The target is odorant-binding protein 17 from Ectropis: MYKFGLVCFVLAASVVLKNDAAQLTASQKSKIYGSVLSAGMECMRDFPLSLDHIQAFRNKKAPNDEVAKCFTHCLYKKLGLMDDSGKISEKTAKAATKKVFKEGDEMFTKVEELISRCIHVNDAETSDGDKGCDRAKLAFECFIEHAKELDLDVDL

The starting design is a 65-residue minibinder: PDLEKMTAEEIEALIEEDYKEMEKEHHRLKREGAPKSAIEEIERAMDANRVLRALHRLVVKIVNN

This is the structural model for those sequences.
Amino acid sequence: MYKFGLVCFVLAASVVLKNDAAQLTASQKSKIYGSVLSAGMECMRDFPLSLDHIQAFRNKKAPNDEVAKCFTHCLYKKLGLMDDSGKISEKTAKAATKKVFKEGDEMFTKVEELISRCIHVNDAETSDGDKGCDRAKLAFECFIEHAKELDLDVDL
Amino acid sequence: PDLEKMTAEEIEALIEEDYKEMEKEHHRLKREGAPKSAIEEIERAMDANRVLRALHRLVVKIVNN
Repeated sequence: MYKFGLVCFVLAASVVLKNDAAQLTASQKSKIYGSVLSAGMECMRDFPLSLDHIQAFRNKKAPNDEVAKCFTHCLYKKLGLMDDSGKISEKTAKAATKKVFKEGDEMFTKVEELISRCIHVNDAETSDGDKGCDRAKLAFECFIEHAKELDLDVDL
Repeated sequence: PDLEKMTAEEIEALIEEDYKEMEKEHHRLKREGAPKSAIEEIERAMDANRVLRALHRLVVKIVNN
């Protein structure tokens, strides 16, 4: 059972924390944290990350090796952001966002806008096709890029 | 365990407790002269635990920052 689609949400949460620490309750933070970590633990079973991978993600860099790319696809899939073929899924991503934010909230709108700006990744040519690992890397890079424009960027 | 109901501190404690059990098993295997493959298996598990801790701390920083 998916709880939340959280890479976009993690970006959104960081801006919220910068500007208004009261926008997320301790309960909401705990749910987001638990869902992302749980999904990450599951994905680590199939795509074991290294400490170098974690450091790259911390620096907002998407590693180029298959393990890191396929981990990212696995994570996005479990969070509802992507489908099995590696396409960004607006329907499931919106559903995941609604579990945390009310439709119409500023943060809900920013997350929807971020997804909208990055949906073009679905049309990109990738060498692994429907495996989705290359596309997950493209999506990560797009989310990091556009997070700055939407004031969703976070200092990690 | 249900991670969604636990605090970040409780989850870190679980990760560290698991690592301490792995350290005990690692020491035991070395003392008993276990096959190299068994020692390497526990060493890989210990490395995976440290990556999990790094991931946990990254997510905590994102959520709280």

All structures and outcomes here are computed predictions, untested by experiment.

The first variant carries N64K, at the end of the binder's second helix, where N64 only grazes target K29. The mutation is predicted to make the binder less potent than the parent sequence, meaning the best design so far. No reliable bound structure emerges, but repulsion between the new lysine and target K29 is a plausible cause.

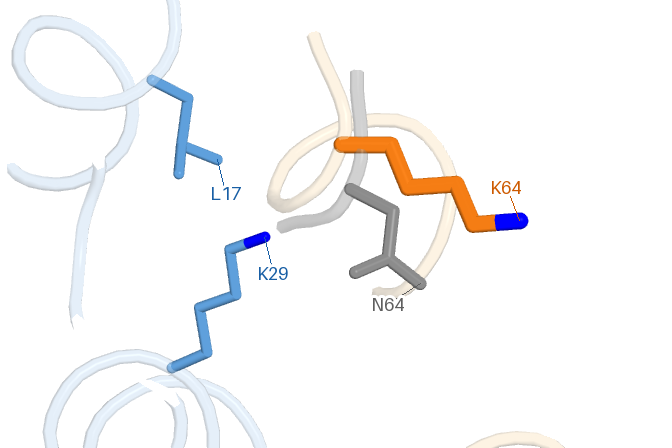
N64K near target L17 and K29, with the old side chain in gray, the new one in orange and target residues in blue. Each close-up shows one of several predicted models, with close polar atoms joined by dashes; the discussion ignores those that don't recur across predictions.

L55P replaces a second-helix leucine that rests against target L37, G40 and I54. The predicted effect is affinity-reducing, and the binding mode becomes uncertain. Proline probably both sacrifices the leucine's packing and distorts the helix.

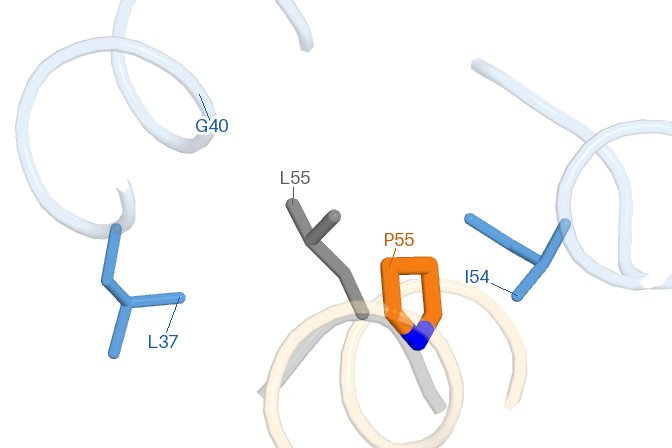
L55P laid onto the parent's pose, with target L37, G40 and I54.

E4R and K61R come together. Binder E4, in the opening loop, contacts target G34 and hydrogen-bonds to S35, while second-helix K61 lies near target R58 and hydrogen-bonds to the backbone of L156. Computed affinity stays about level. Binder R4 only brushes target G34 and S38, whereas R61 keeps the backbone bond and leans on target R58 despite their like charges. Binder L3 also reaches target M41, so gains may offset losses.

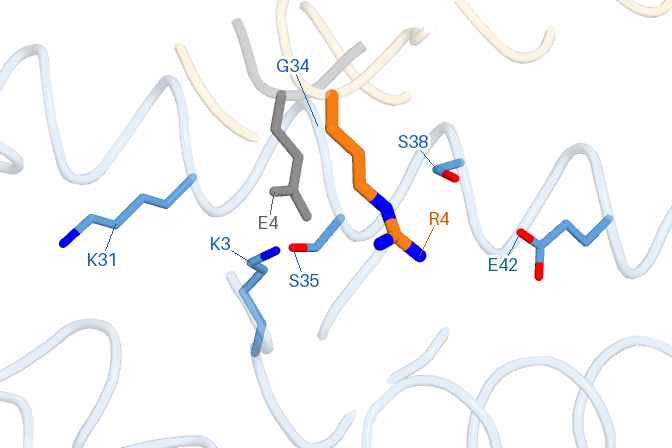
E4R among target K31, G34, S35 and S38.

V51L enlarges a second-helix valine nestled among target M44, L49, S50, L51 and I54. The modelling suggests a less potent binder, with no dependable placement on the target. This niche may be too snug for an extra carbon and different branching.

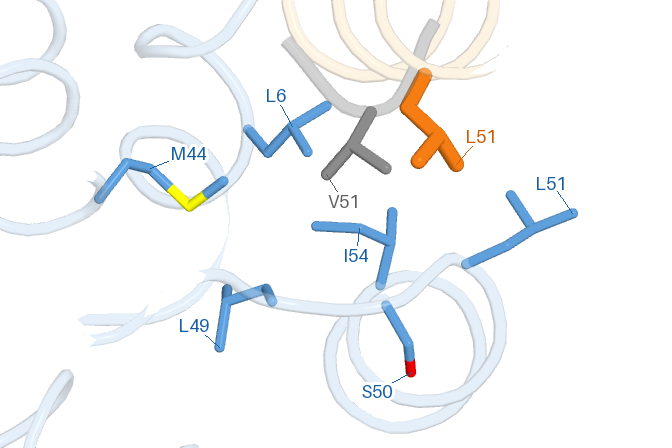
V51L with target M44, L49, S50, L51 and I54.

L58M and V63A alter the second helix, where L58 contacts target R58 and L156, and V63 contacts target K29 and Y33. The pair is predicted to be affinity-reducing, and its contacts are unresolved. Methionine's flexibility or alanine's smaller surface could be responsible.

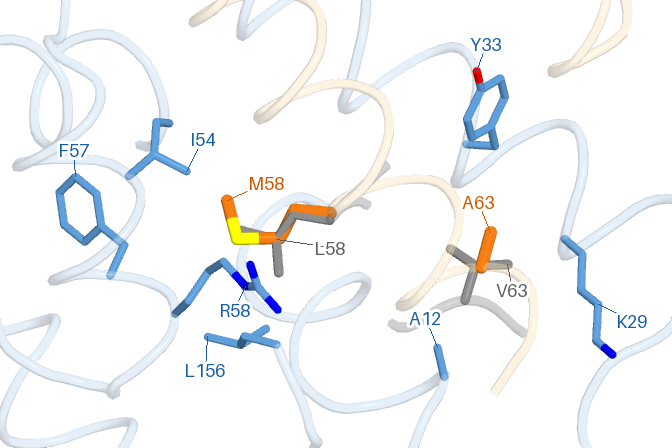
L58M and V63A with target K29, Y33, R58 and L156.

N64D puts an acid in place of the asparagine that skims target K29. Predicted affinity rises far above that of the parent sequence. Binder D64 forms a salt bridge with target K29 and a hydrogen bond to Y33. Elsewhere, binder E4 gains contact with target K31 but loses its bond to S35, and binder I11 loses target L37. Aspartate is nearly the size of asparagine, so charge complementarity is the likely explanation, which also fits the result with lysine. N64D is carried forward.

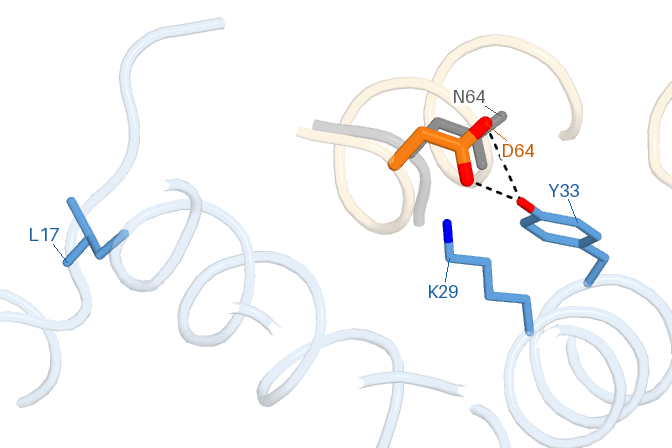
N64D with target L17, K29 and Y33.

A38E changes a second-helix alanine that has no lasting contact with the target. The variant is expected to be about as potent as the new parent sequence. The glutamate also finds no steady partner on the target, which probably explains why this added charge matters little.

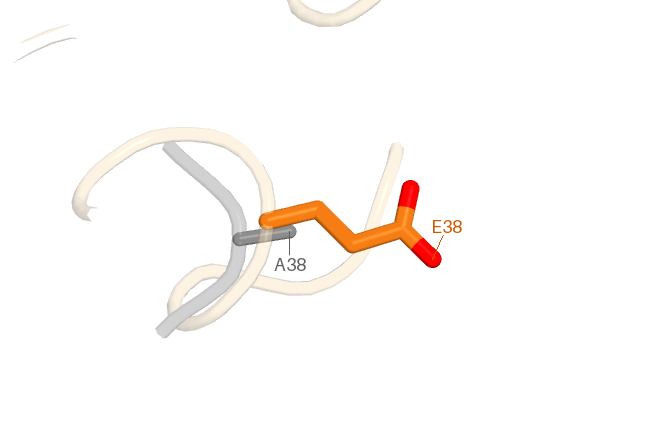
A38E, with no target residue near enough to draw.

A54R and V59A affect the second helix, where A54 sits against target I54 and V59 against target Y33 and V36. The prediction is strongly affinity-reducing, with no trustworthy complex. Arginine may crowd a nonpolar contact and alanine may leave a gap, but their effects cannot be separated.

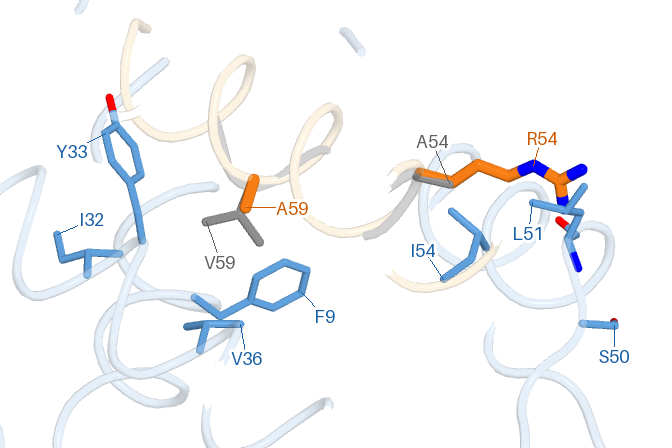
A54R and V59A laid onto the parent's pose, with target Y33, V36, L51 and I54.

I11A trims a first-helix isoleucine that lies against target Y33. Computed affinity sinks far below that of the parent sequence, and the binder has no well-defined position. Isoleucine's bulk probably helps cover the aromatic ring and may also brace the binder's helices against each other.

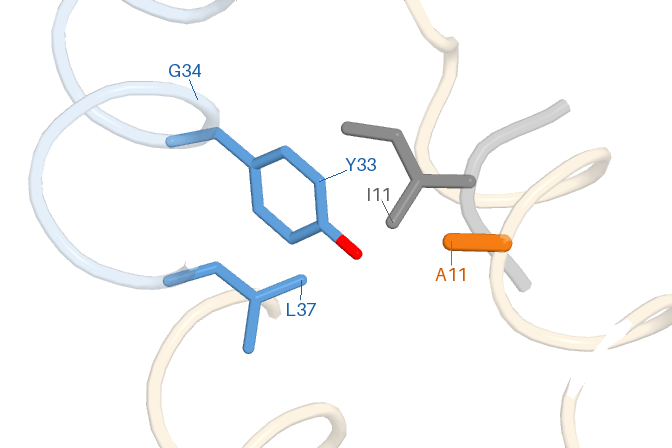
I11A with target Y33, G34 and L37.

T7S removes a methyl group from a loop threonine at the edge of target S30. Predicted potency is essentially unchanged. Serine keeps both the hydroxyl and the glancing contact, suggesting that the methyl contributes little.

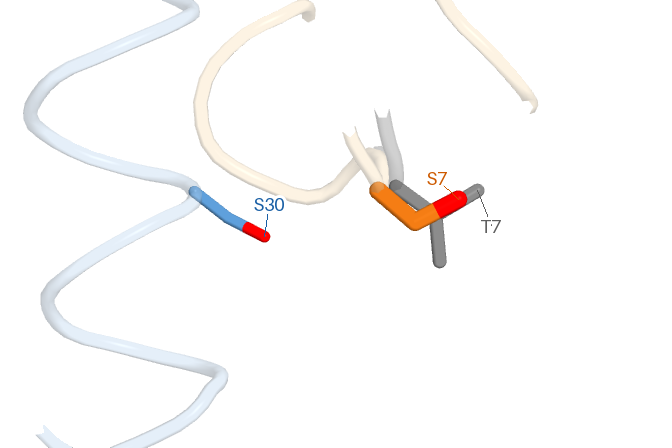
T7S beside target S30.

L52D replaces a second-helix leucine that covers target L37 and M41. It is modelled as strongly affinity-reducing, leaving no reliable view of the contacts. A short, charged side chain would likely pay to shed its water against these nonpolar residues while replacing little of the leucine's packing.

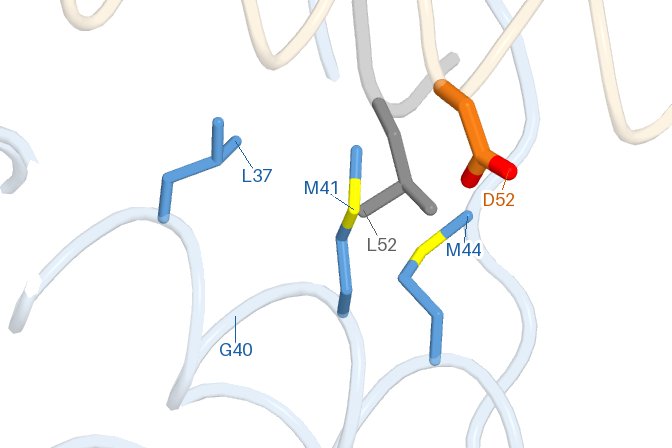
L52D with target L37, G40, M41 and M44.

K20A in the first helix and D47N in the second each remove a charge that has no steady partner on the target. Expected affinity stays close to that of the parent sequence. Neither replacement engages the target, consistent with both positions lying outside the interface.

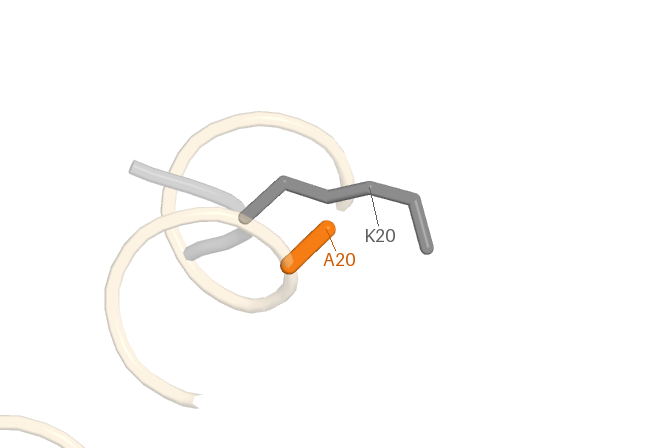
K20A, with no target residue within drawing range.

The next variant combines T7S, where the threonine grazes target S30, with K20A, where the lysine makes no persistent contact. The binder is predicted to remain about equally potent. Its S7 still only skims target S30 and its A20 stays uninvolved, so the interface appears little disturbed.

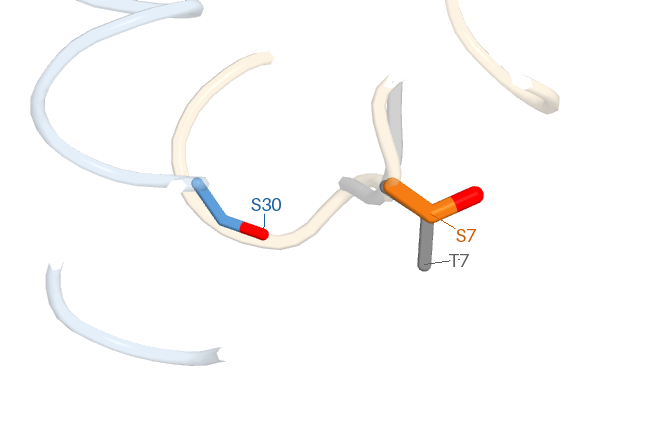
T7S next to target S30.

L55T changes a leucine that, in the current parent sequence, rests on target I54. Predicted affinity falls steeply, and the bound arrangement is uncertain. Threonine is shorter, more polar and less suited to a helix. Together with the proline result, this suggests a need for both nonpolar reach and helical stability.

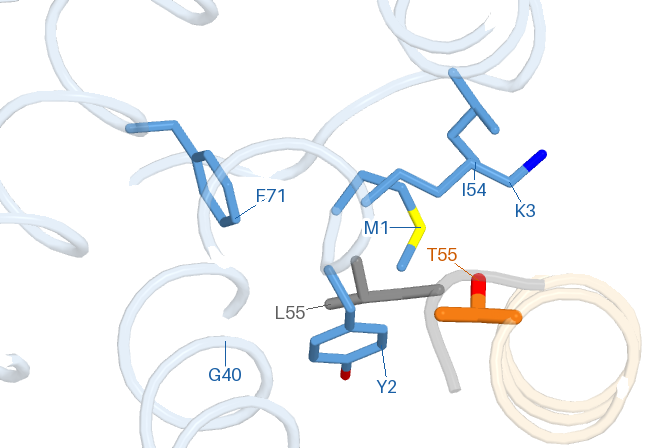
L55T with target G40, I54 and F71.

A8L and R50S involve first-helix A8, which sits against target Y33, and second-helix R50, which just reaches target L51. The computed effect is strongly affinity-reducing, with no dependable complex. Leucine may be too bulky beside the tyrosine, although losing the arginine could also matter.

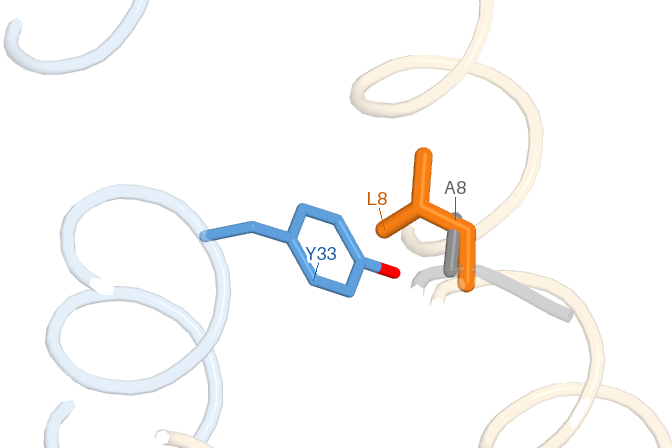
A8L beside target Y33.

E4Q is paired with L55M. Binder E4 currently contacts target K31 and G34, and binder L55 contacts target I54. Modelled affinity drops below that of the parent sequence. Both replacements keep those contacts. Binder Q4 adds a backbone-to-backbone hydrogen bond with target K31 and a hydrogen bond to S35, while binder M55 also reaches target F71. These added contacts do not explain the decline.

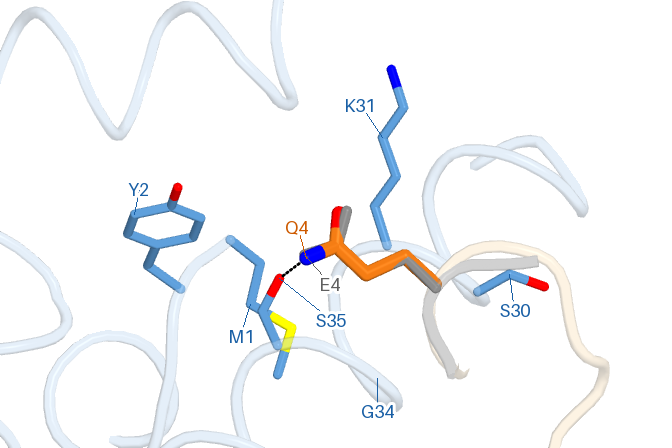
E4Q with target S30, K31, G34 and S35.

A54Y and D64G replace the alanine against target I54 and the aspartate that engages target K29 and Y33. The prediction is a far less potent binder, whose placement is unresolved. Glycine cannot make the salt bridge, and tyrosine may not fit where alanine does. Either could account for the loss.

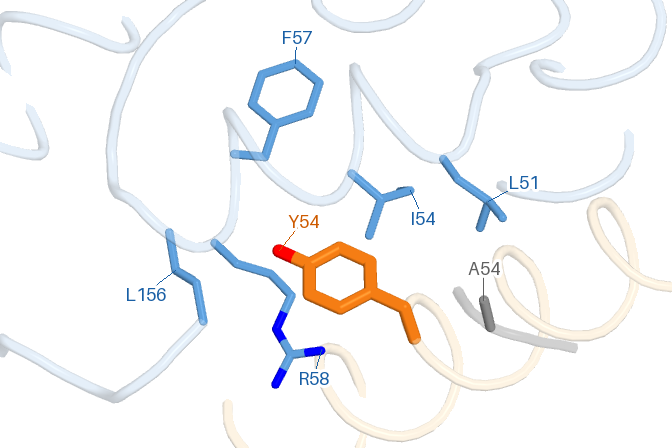
A54Y with target L51, I54, F57 and R58.

L52Y and D64Q change the leucine over target L37 and M41 and, again, the aspartate bonded to target K29 and Y33. The pair is predicted to be strongly affinity-reducing. With no reliable structure, the likely causes are glutamine's lack of charge, tyrosine's bulk and polar tip, or both.

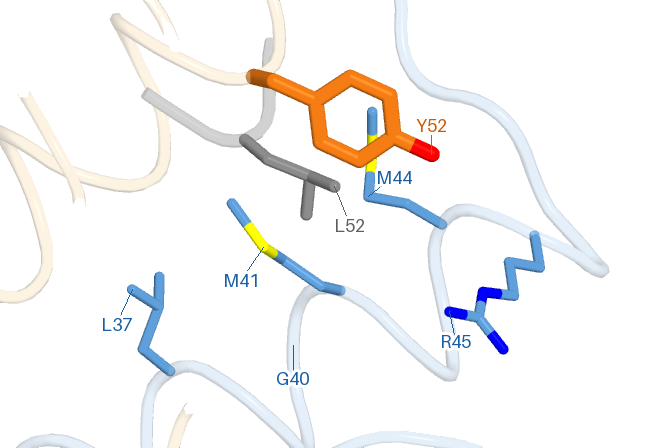
L52Y with target L37, M41, M44 and R45.

I15L and K24A both lie in the first helix, where I15 contacts target L37 and K24 has no stable contact with the target. Predicted affinity rises above that of the parent sequence. Binder L15 only brushes target L37 and binder A24 stays uninvolved, but binder L52 now also reaches target M44. A subtle repacking of the helices may help, as may the helix-favoring character of leucine and alanine, though neither mutation can be credited alone. Both are carried forward.

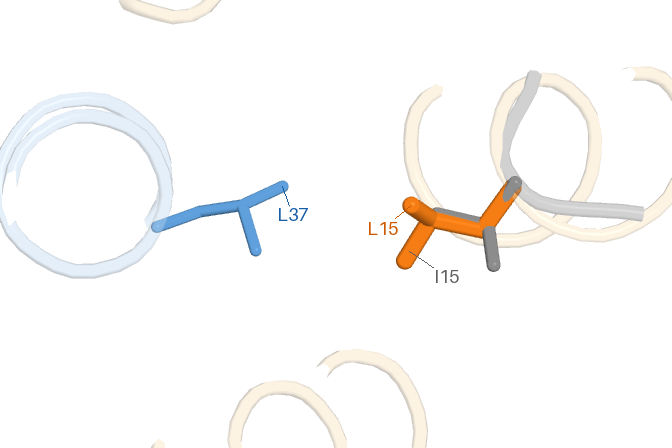
I15L beside target L37.

The best design overall carries I15L, K24A and N64D, and is predicted to bind far better than the starting design. Its sequence is: PDLEKMTAEEIEALLEEDYKEMEAEHHRLKREGAPKSAIEEIERAMDANRVLRALHRLVVKIVDN

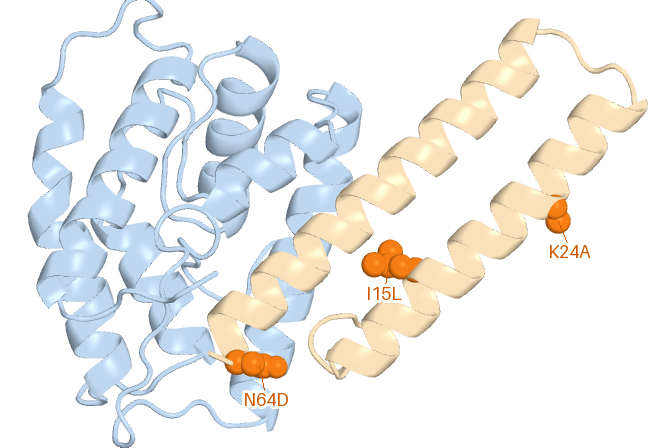
The final complex, with the target in pale blue, the binder in pale orange and the side chains from I15L, K24A and N64D as orange spheres.

For this target, the predictions favor a closely fitted nonpolar face with one well-placed negative charge. That charge is aspartate at binder position 64, which pairs with target K29 and hydrogen-bonds to Y33. The same tyrosine is surrounded by binder A8, I11, H56, V59, V60 and V63, with the clearest evidence for a substantial hydrophobic side chain at position 11.

Along the second helix, the predictions favor a compact valine at 51 in the niche around target M44 and I54, leucine at 52 over target L37, M41 and M44, and leucine at 55 against target I54. Binder L58, K61 and I62 gather around target L156, while binder L3, E4 and M6 lay the opening loop along the target helix from S30 to S38. Keeping alanine at binder positions 8 and 54, leucine at 58 and valine at 59 and 63 looks prudent, although that evidence comes only from paired mutations, as does the preference for L15 with A24. Binder positions 7, 20, 38 and 47 tolerate the changes tried.

The predictions argue against a positive charge at binder position 64, an acid at 52, extra bulk at 51, a shortened side chain at 11, and proline or threonine at 55.